# Tuning a nanobody against a Propionispira PRD domain

Target, a PRD domain-containing protein from Propionispira: MKTKVLQQILRDASLDAEGNVLLKKTLDDIEEILIDTRNCIPDERYLAVGHHMAEVIKRAQRGEVLAKIDQDTEDQIEGSYKEKSRNILTSLKSLGDTTTSSSEIILLAIHLQCASNGF

Starting nanobody (VHH): QVQLVETGGGLVQPGGSLKLSCAASGSIFSVFGMGWYRQAPGKQRELVATMSAVGKPNSEDSVKGRFTISRDNAKNTVYLQMNSLKPEDTAVYYCNAVEYGYEIYDYWGQGTQVTVSS

Structure prediction before any mutation:
Amino acid sequence: MKTKVLQQILRDASLDAEGNVLLKKTLDDIEEILIDTRNCIPDERYLAVGHHMAEVIKRAQRGEVLAKIDQDTEDQIEGSYKEKSRNILTSLKSLGDTTTSSSEIILLAIHLQCASNGF
Amino acid sequence: QVQLVETGGGLVQPGGSLKLSCAASGSIFSVFGMGWYRQAPGKQRELVATMSAVGKPNSEDSVKGRFTISRDNAKNTVYLQMNSLKPEDTAVYYCNAVEYGYEIYDYWGQGTQVTVSS
Repeated sequence: MKTKVLQQILRDASLDAEGNVLLKKTLDDIEEILIDTRNCIPDERYLAVGHHMAEVIKRAQRGEVLAKIDQDTEDQIEGSYKEKSRNILTSLKSLGDTTTSSSEIILLAIHLQCASNGF
Repeated sequence: QVQLVETGGGLVQPGGSLKLSCAASGSIFSVFGMGWYRQAPGKQRELVATMSAVGKPNSEDSVKGRFTISRDNAKNTVYLQMNSLKPEDTAVYYCNAVEYGYEIYDYWGQGTQVTVSS
């Protein structure tokens, strides 16, 4: 990941020290998932995924729970992206069990699938 | 925070074509499902076509084969190519976007008039 992009994500997120460590780790994992794409991933897609991961961490630190995501949206997500999302979110379980809720898995999976497919 | 900008409406003869455009601007870090709705005078707003957040298009049966939704992935912009226009297509066309970010947010454009008349 470009150093400028990572620094912008960290500035925008304004997380505590624990949050920054977790954010950096998960962004490294996400980059590995995205490295297989044939298309160059625009900086905007990395920023979007980074912004999303910062919000996941904030929700977990605050004990906040996402609204349910509808079944029609979930049905459009390839199972491989749900598994990748679950694996990333599992690395955040030190912040509590809400990080692996169904809605968190689905929402991150949307971001991963869109980034990989050039959306 | 997010603004939708619609263009491309106008007056056209029956059988003619128009291409509508809708760009989502502002905070562009989120994933959008986007779509087009229309409202004719005295009628309820109805769905015309959608482009889901994962890139799957869909159109209502009344416009299938005539209207095509497409998307510029880099710009969070959707288009509605309208061919073989009929007087019953006369309506205000609205862009809608559903933002998948911190929460799920719903946005609407101001609308663009499409008039199909001899």

The site combines helices and loops. Initially, nanobody Phe29 and Val31 in CDR1 rest on target Leu47/Ala48/His51 and Ile110/His111, respectively. CDR2 gathers around target Gln76, the framework meets target Phe119, and CDR3 reaches target Leu107 and Arg59. Numbering is sequential along each chain, rather than by an antibody scheme.

All structures and outcomes here come from computation, with no affinity measured. Each variant is built on and compared with the reference, the best design so far. Substitutions are always in the nanobody.

## 1. G55L

G55L is predicted to impair binding. Gly55 in CDR2 only grazes target Phe119, and with leucine the nanobody cannot be placed reliably. The loop may need glycine's flexibility or small size.

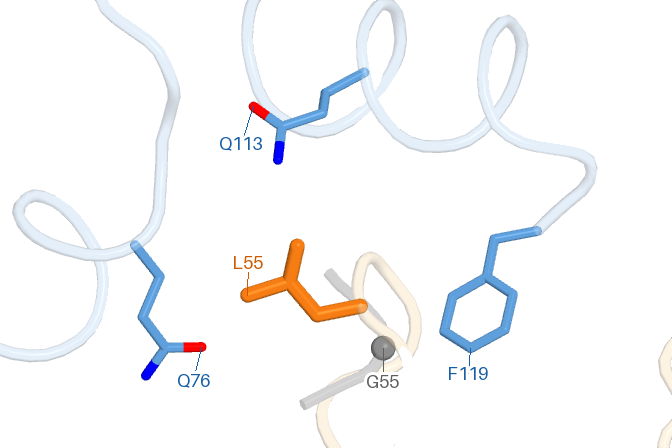
G55L laid onto the earlier pose, with the old side chain gray, the new one orange, and target Gln76, Gln113 and Phe119 blue. The close-ups each come from a single predicted structure, whose polar contacts are dashed; a bond that most other predictions lack is treated as absent in the text.

## 2. S30L

With S30L, predicted binding is stronger, and this variant becomes the reference. Neither serine nor leucine at this CDR1 position holds a steady target contact, and neighboring Phe29 stops packing against target Leu47. The contacts do not explain the gain.

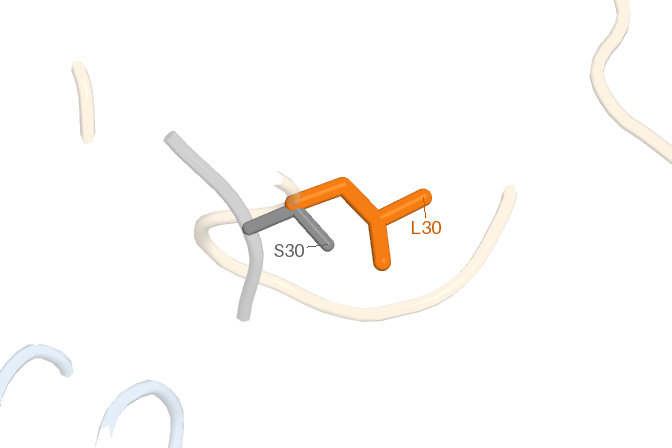
S30L, with no target residue near enough to draw.

## 3. F29S

Predicted affinity falls with F29S. Phe29 in CDR1 only brushes target Ala48 and His111, yet serine leaves the docking uncertain. The large ring may matter more than those light contacts suggest, perhaps by shaping the loop.

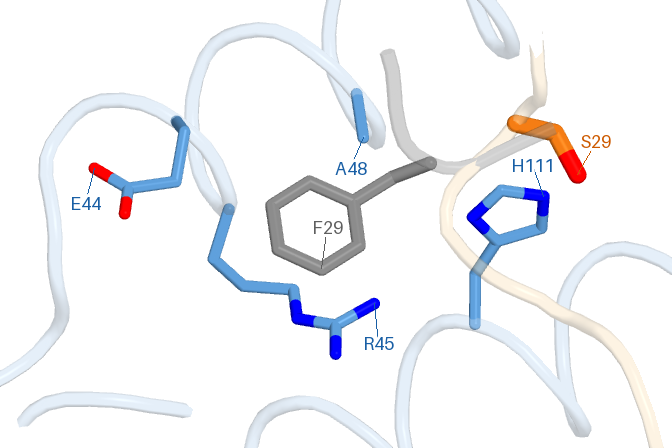
F29S with target Glu44, Arg45, Ala48 and His111.

## 4. F29E, A53W, V54F

Together, F29E, A53W and V54F make predicted binding much weaker. In the reference, CDR2's Ala53 skims target Ile110, Cys114 and Phe119, while Val54 packs against target Gln76 and Ile110. The variant gives no dependable pose. It adds CDR2 bulk and replaces the CDR1 ring with a charge, and those effects cannot be separated.

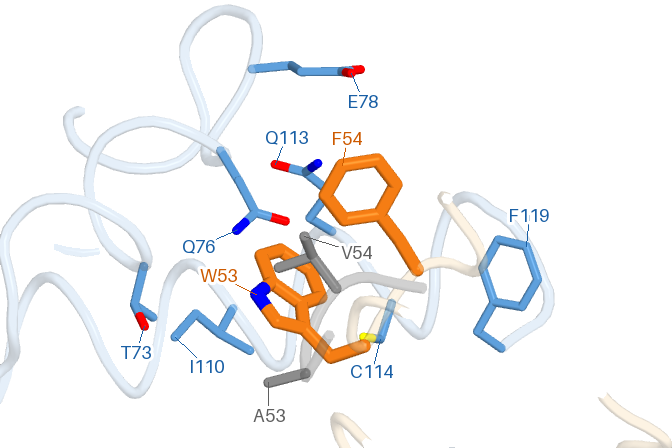
A53W and V54F with target residues including Gln76, Ile110, Cys114 and Phe119.

## 5. F29K, V54I, G101V

Predicted affinity drops sharply with F29K, V54I and G101V. The binding mode becomes uncertain, so new contacts cannot be read. Isoleucine is a modest change from valine, but Phe29 is gone again, and CDR3's Gly101, which grazes target Leu66 and Ala67, gains a branched side chain that could restrict its backbone.

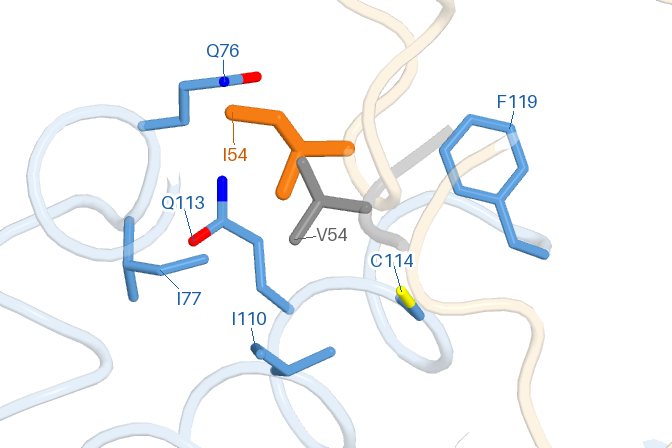
V54I with target residues including Gln76, Ile110 and Gln113.

## 6. Y100E

Y100E is predicted to impair binding severely. Tyr100 in CDR3 packs against target Ile69 and Leu107 and hydrogen-bonds to target Thr73, whereas glutamate yields no reliable pose. This patch probably suits a broad nonpolar ring with a polar tip, which a charged carboxylate cannot imitate.

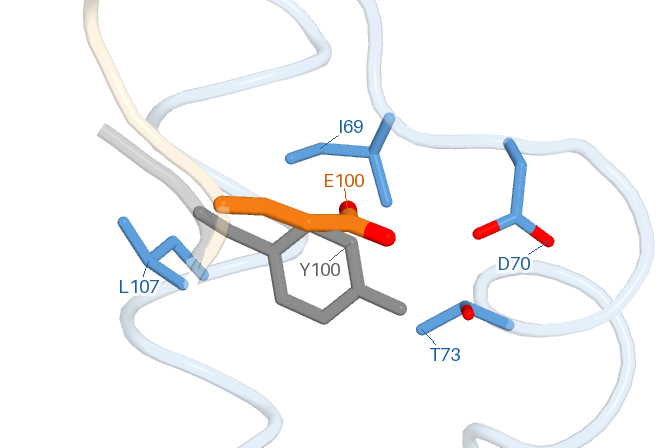
Y100E with target Ile69, Asp70, Thr73 and Leu107.

## 7. I28L, G101R, Y102L

Combining I28L, G101R and Y102L weakens predicted binding. In CDR1, Leu28 packs against target Ala48 and His51, where isoleucine only brushed Ala48, and Leu30 reaches target Arg45. In CDR3, the backbone hydrogen bond to target Ala67 passes from Tyr102 to Arg101, while Leu102 rests on target Glu64. These added contacts do not account for the decline.

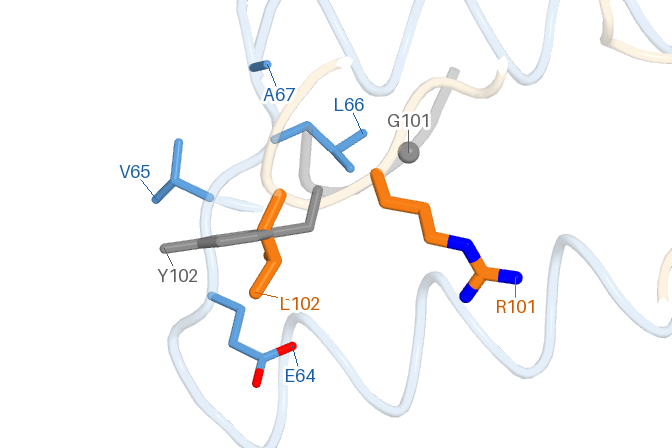
Y102L and G101R with target Glu64, Val65, Leu66 and Ala67.

## 8. F29M, G101Y, Y102F

Predicted binding is weaker with F29M, G101Y and Y102F, and the pose is unresolved. Tyr102 bonds to target Ala67 through its backbone, so losing the hydroxyl need not break that link. Replacing Phe29 or crowding position 101 are plausible causes, though neither is isolated.

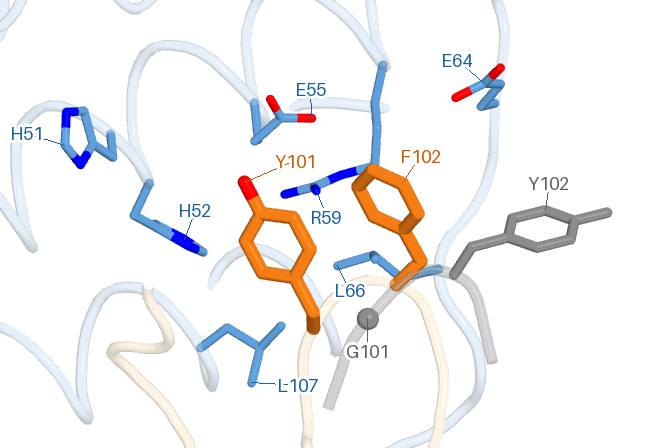
Y102F and G101Y laid onto the earlier pose, with target residues including His52, Glu55, Arg59 and Leu66.

## 9. G55Y

G55Y lowers predicted affinity substantially. An aromatic ring could in principle stack on target Phe119, which glycine just touches, but no trustworthy pose emerges. Together with the leucine result, this suggests that CDR2 tolerates bulk poorly at position 55.

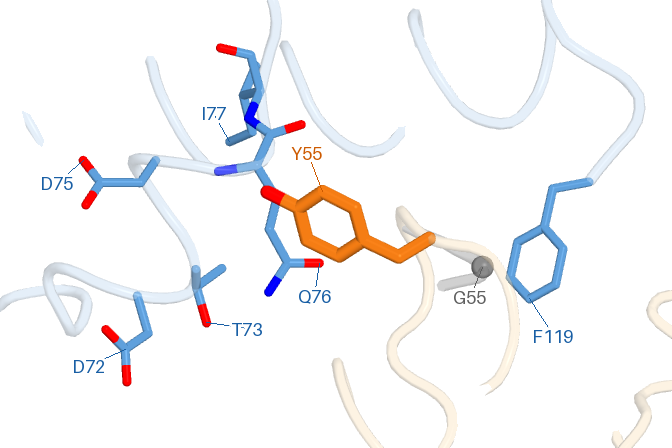
G55Y laid onto the earlier pose, with target residues including Thr73, Gln76 and Phe119.

## 10. I28V, F29I, Y100Q

The combination of I28V, F29I and Y100Q is predicted to impair binding greatly. Ile28 has only a glancing contact with target Ala48, but the other two substitutions remove rings at positions already shown to be sensitive. The complex cannot be modelled with confidence. Glutamine can hydrogen-bond, yet probably cannot cover target Ile69 and Leu107 as tyrosine does.

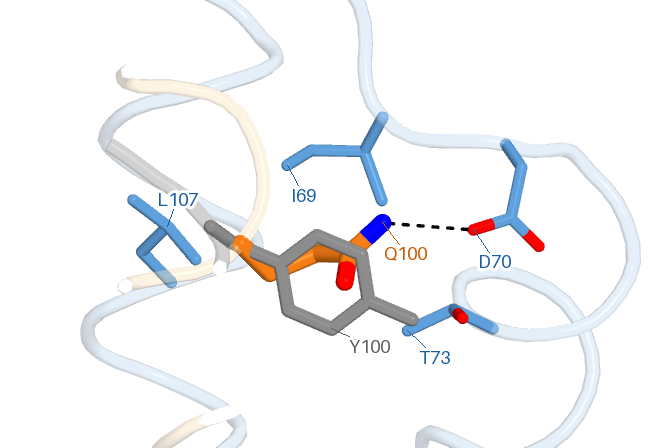
Y100Q with target Ile69, Asp70, Thr73 and Leu107.

## 11. V31R, S52R, G101S

With V31R, S52R and G101S, predicted affinity falls steeply. In the reference, Val31 sits against target Ile110 and His111, and CDR2's Ser52 hydrogen-bonds to target Gln76. The variant has no settled pose. Long, charged arginines may fit these close contacts poorly, although losing Gly101 could also contribute.

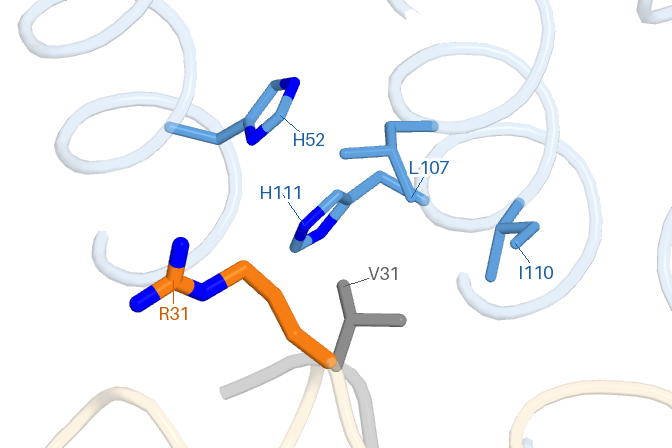
V31R laid onto the earlier pose, with target His52, Leu107, Ile110 and His111.

## 12. F29S, G55V, E103L

Predicted binding is far weaker with F29S, G55V and E103L, and placement is again uncertain. F29S alone costs less, which suggests an additional penalty from valine at position 55, from replacing CDR3's Glu103 where it grazes target Ala67, or from both.

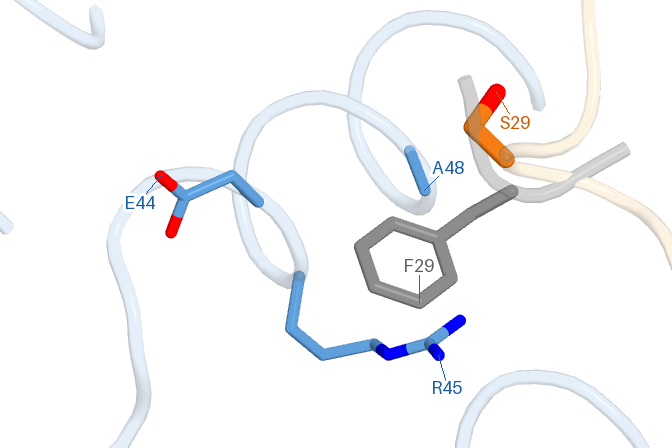
F29S with target Glu44, Arg45 and Ala48.

## 13. V31I, V54F, Y102T

V31I, V54F and Y102T are predicted to improve binding greatly, and all three enter the reference. Ile31 keeps target His111 and exchanges Ile110 for Cys114. Phe54 retains valine's partners, target Gln76 and Ile110, and extends to Ile77, Gln113 and Cys114. Thr102 gives up the backbone bond to target Ala67, instead packing against target Glu55 and bonding through its backbone to target Arg59.

Nearby, the Gly101 backbone now hydrogen-bonds to target His52 and His111, and Glu103 packs against target Leu66, while framework Asn73 leaves target Phe119. A plausible reading is that phenylalanine fills a partly nonpolar patch while the smaller threonine lets CDR3 settle closer. Credit belongs to the set, and V54F also appears in variant 4, so its context evidently matters.

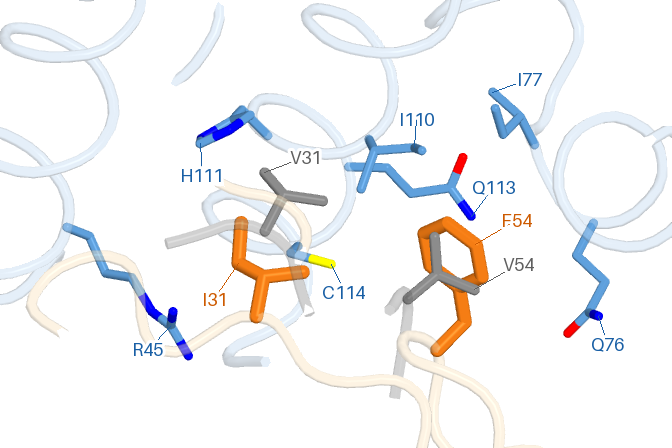
V54F and V31I with target residues including Gln76, Ile77, Ile110, His111 and Cys114.

## 14. F29L, I31F, T102S

Predicted affinity falls a long way with F29L, I31F and T102S, leaving no credible pose. In the reference, Phe29 packs against target Ala48 and His51 and makes a backbone hydrogen bond to target Arg45. Leucine may not preserve that arrangement, a ring at 31 may crowd target His111 and Cys114, and serine lacks threonine's methyl group beside target Glu55. Any of these could be responsible.

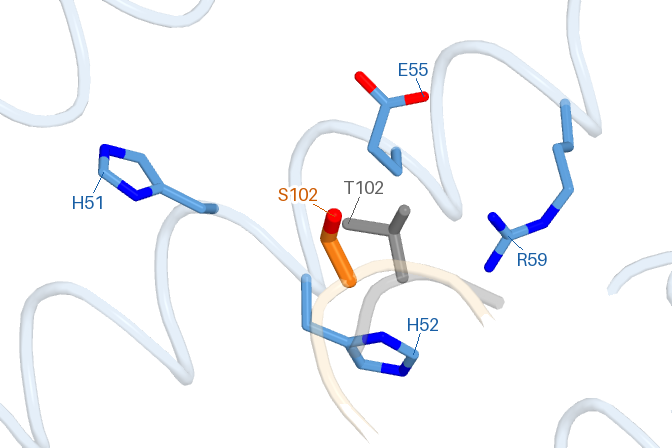
T102S with target His51, His52, Glu55 and Arg59.

## 15. M34T, G55S, K56R

M34T, G55S and K56R give weaker predicted binding. CDR1 position 34 has no steady target contact either way. In CDR2, Ser55 gains packing against target Phe119, and Arg56 grazes target Glu78 as well as lysine's partner, Gln76. Meanwhile, Glu103 loses its packing against target Leu66. That loss or a change in loop shape might outweigh the additions.

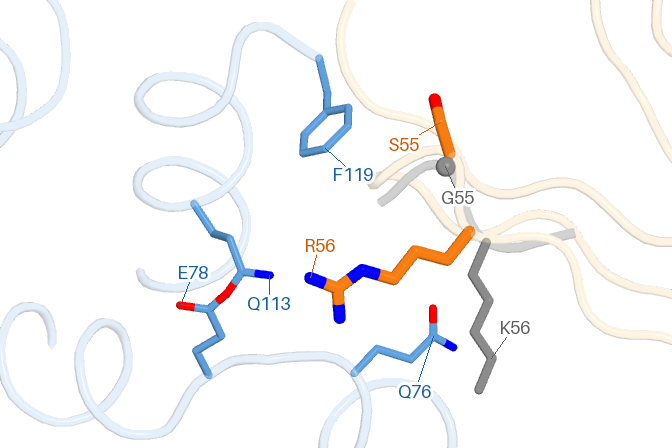
K56R and G55S with target Gln76, Glu78, Gln113 and Phe119.

## 16. A53V, E103D, Y105K

Predicted affinity rises with A53V, E103D and Y105K, making this the new reference. Val53 lightly touches target Thr73, Ile110 and Cys114, where alanine skimmed Cys114 and Phe119. Asp103 trades packing against target Leu66 for light contact with Arg59, Leu66 and Leu107. CDR3 position 105 has no steady contact before or after. Attraction between the aspartate and target Arg59 might help, but the contacts offer no clear explanation.

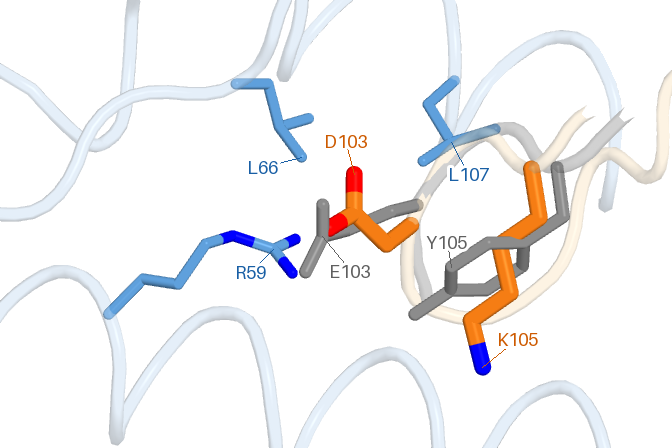
E103D and Y105K with target Arg59, Leu66 and Leu107.

## 17. V53A, F54V, D103E

Restoring the starting residues through V53A, F54V and D103E is predicted to impair binding. Val54 packs only against target Gln113, losing the ring's contacts with Gln76, Ile77, Ile110 and Cys114. Ala53 again skims target Cys114 and Phe119, Glu103 does not touch target Arg59, and Tyr100 loses a hydrogen bond to target Asp70. The reduced packing supports a role for Phe54 without isolating it.

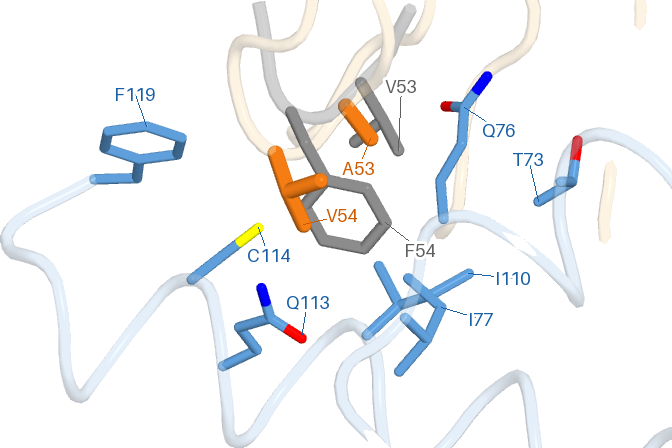
F54V and V53A with target residues including Gln76, Ile77, Ile110, Gln113 and Cys114.

## What this target wants from a binder

Variant 16 is the best overall, with a confidently modelled interface and much stronger predicted binding than the start. It carries S30L, V31I, A53V, V54F, Y102T, E103D and Y105K.

Final nanobody: QVQLVETGGGLVQPGGSLKLSCAASGSIFLIFGMGWYRQAPGKQRELVATMSVFGKPNSEDSVKGRFTISRDNAKNTVYLQMNSLKPEDTAVYYCNAVEYGTDIKDYWGQGTQVTVSS

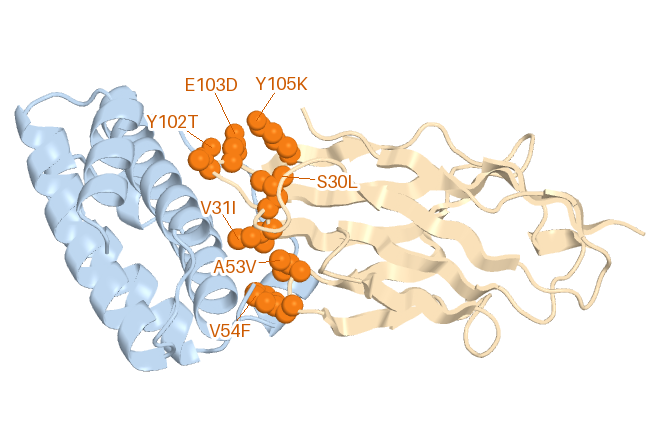
The final complex, with the target pale blue, the nanobody pale orange and side chains that differ from the start as orange spheres.

The predictions favor an interface shared among all three CDRs. In CDR1, that means phenylalanine at 29, finally resting against target Pro42, Glu44 and Arg45, and a branched aliphatic residue at 31 against target His111 and Cys114. In CDR2, they favor a small hydrogen-bonding serine at 52 and lysine at 56 beside target Gln76, with an aromatic ring at 54 spanning target Gln76, Ile77, Ile110, Gln113 and Cys114.

In CDR3, tyrosine at 100 packs against target Leu107 and Ile110 and hydrogen-bonds to Asp70 and Thr73. Glycine at 101 and a compact threonine at 102 accompany backbone bonds to target His52, His111 and Arg59, while Ile104 covers target Ile69.

The predictions argue against removing the rings at 29 or 100 and against bulk at 55, each tested alone. Replacing Gly101, or putting arginine at 31 or 52, also looks unfavorable, though that evidence comes only from combined substitutions.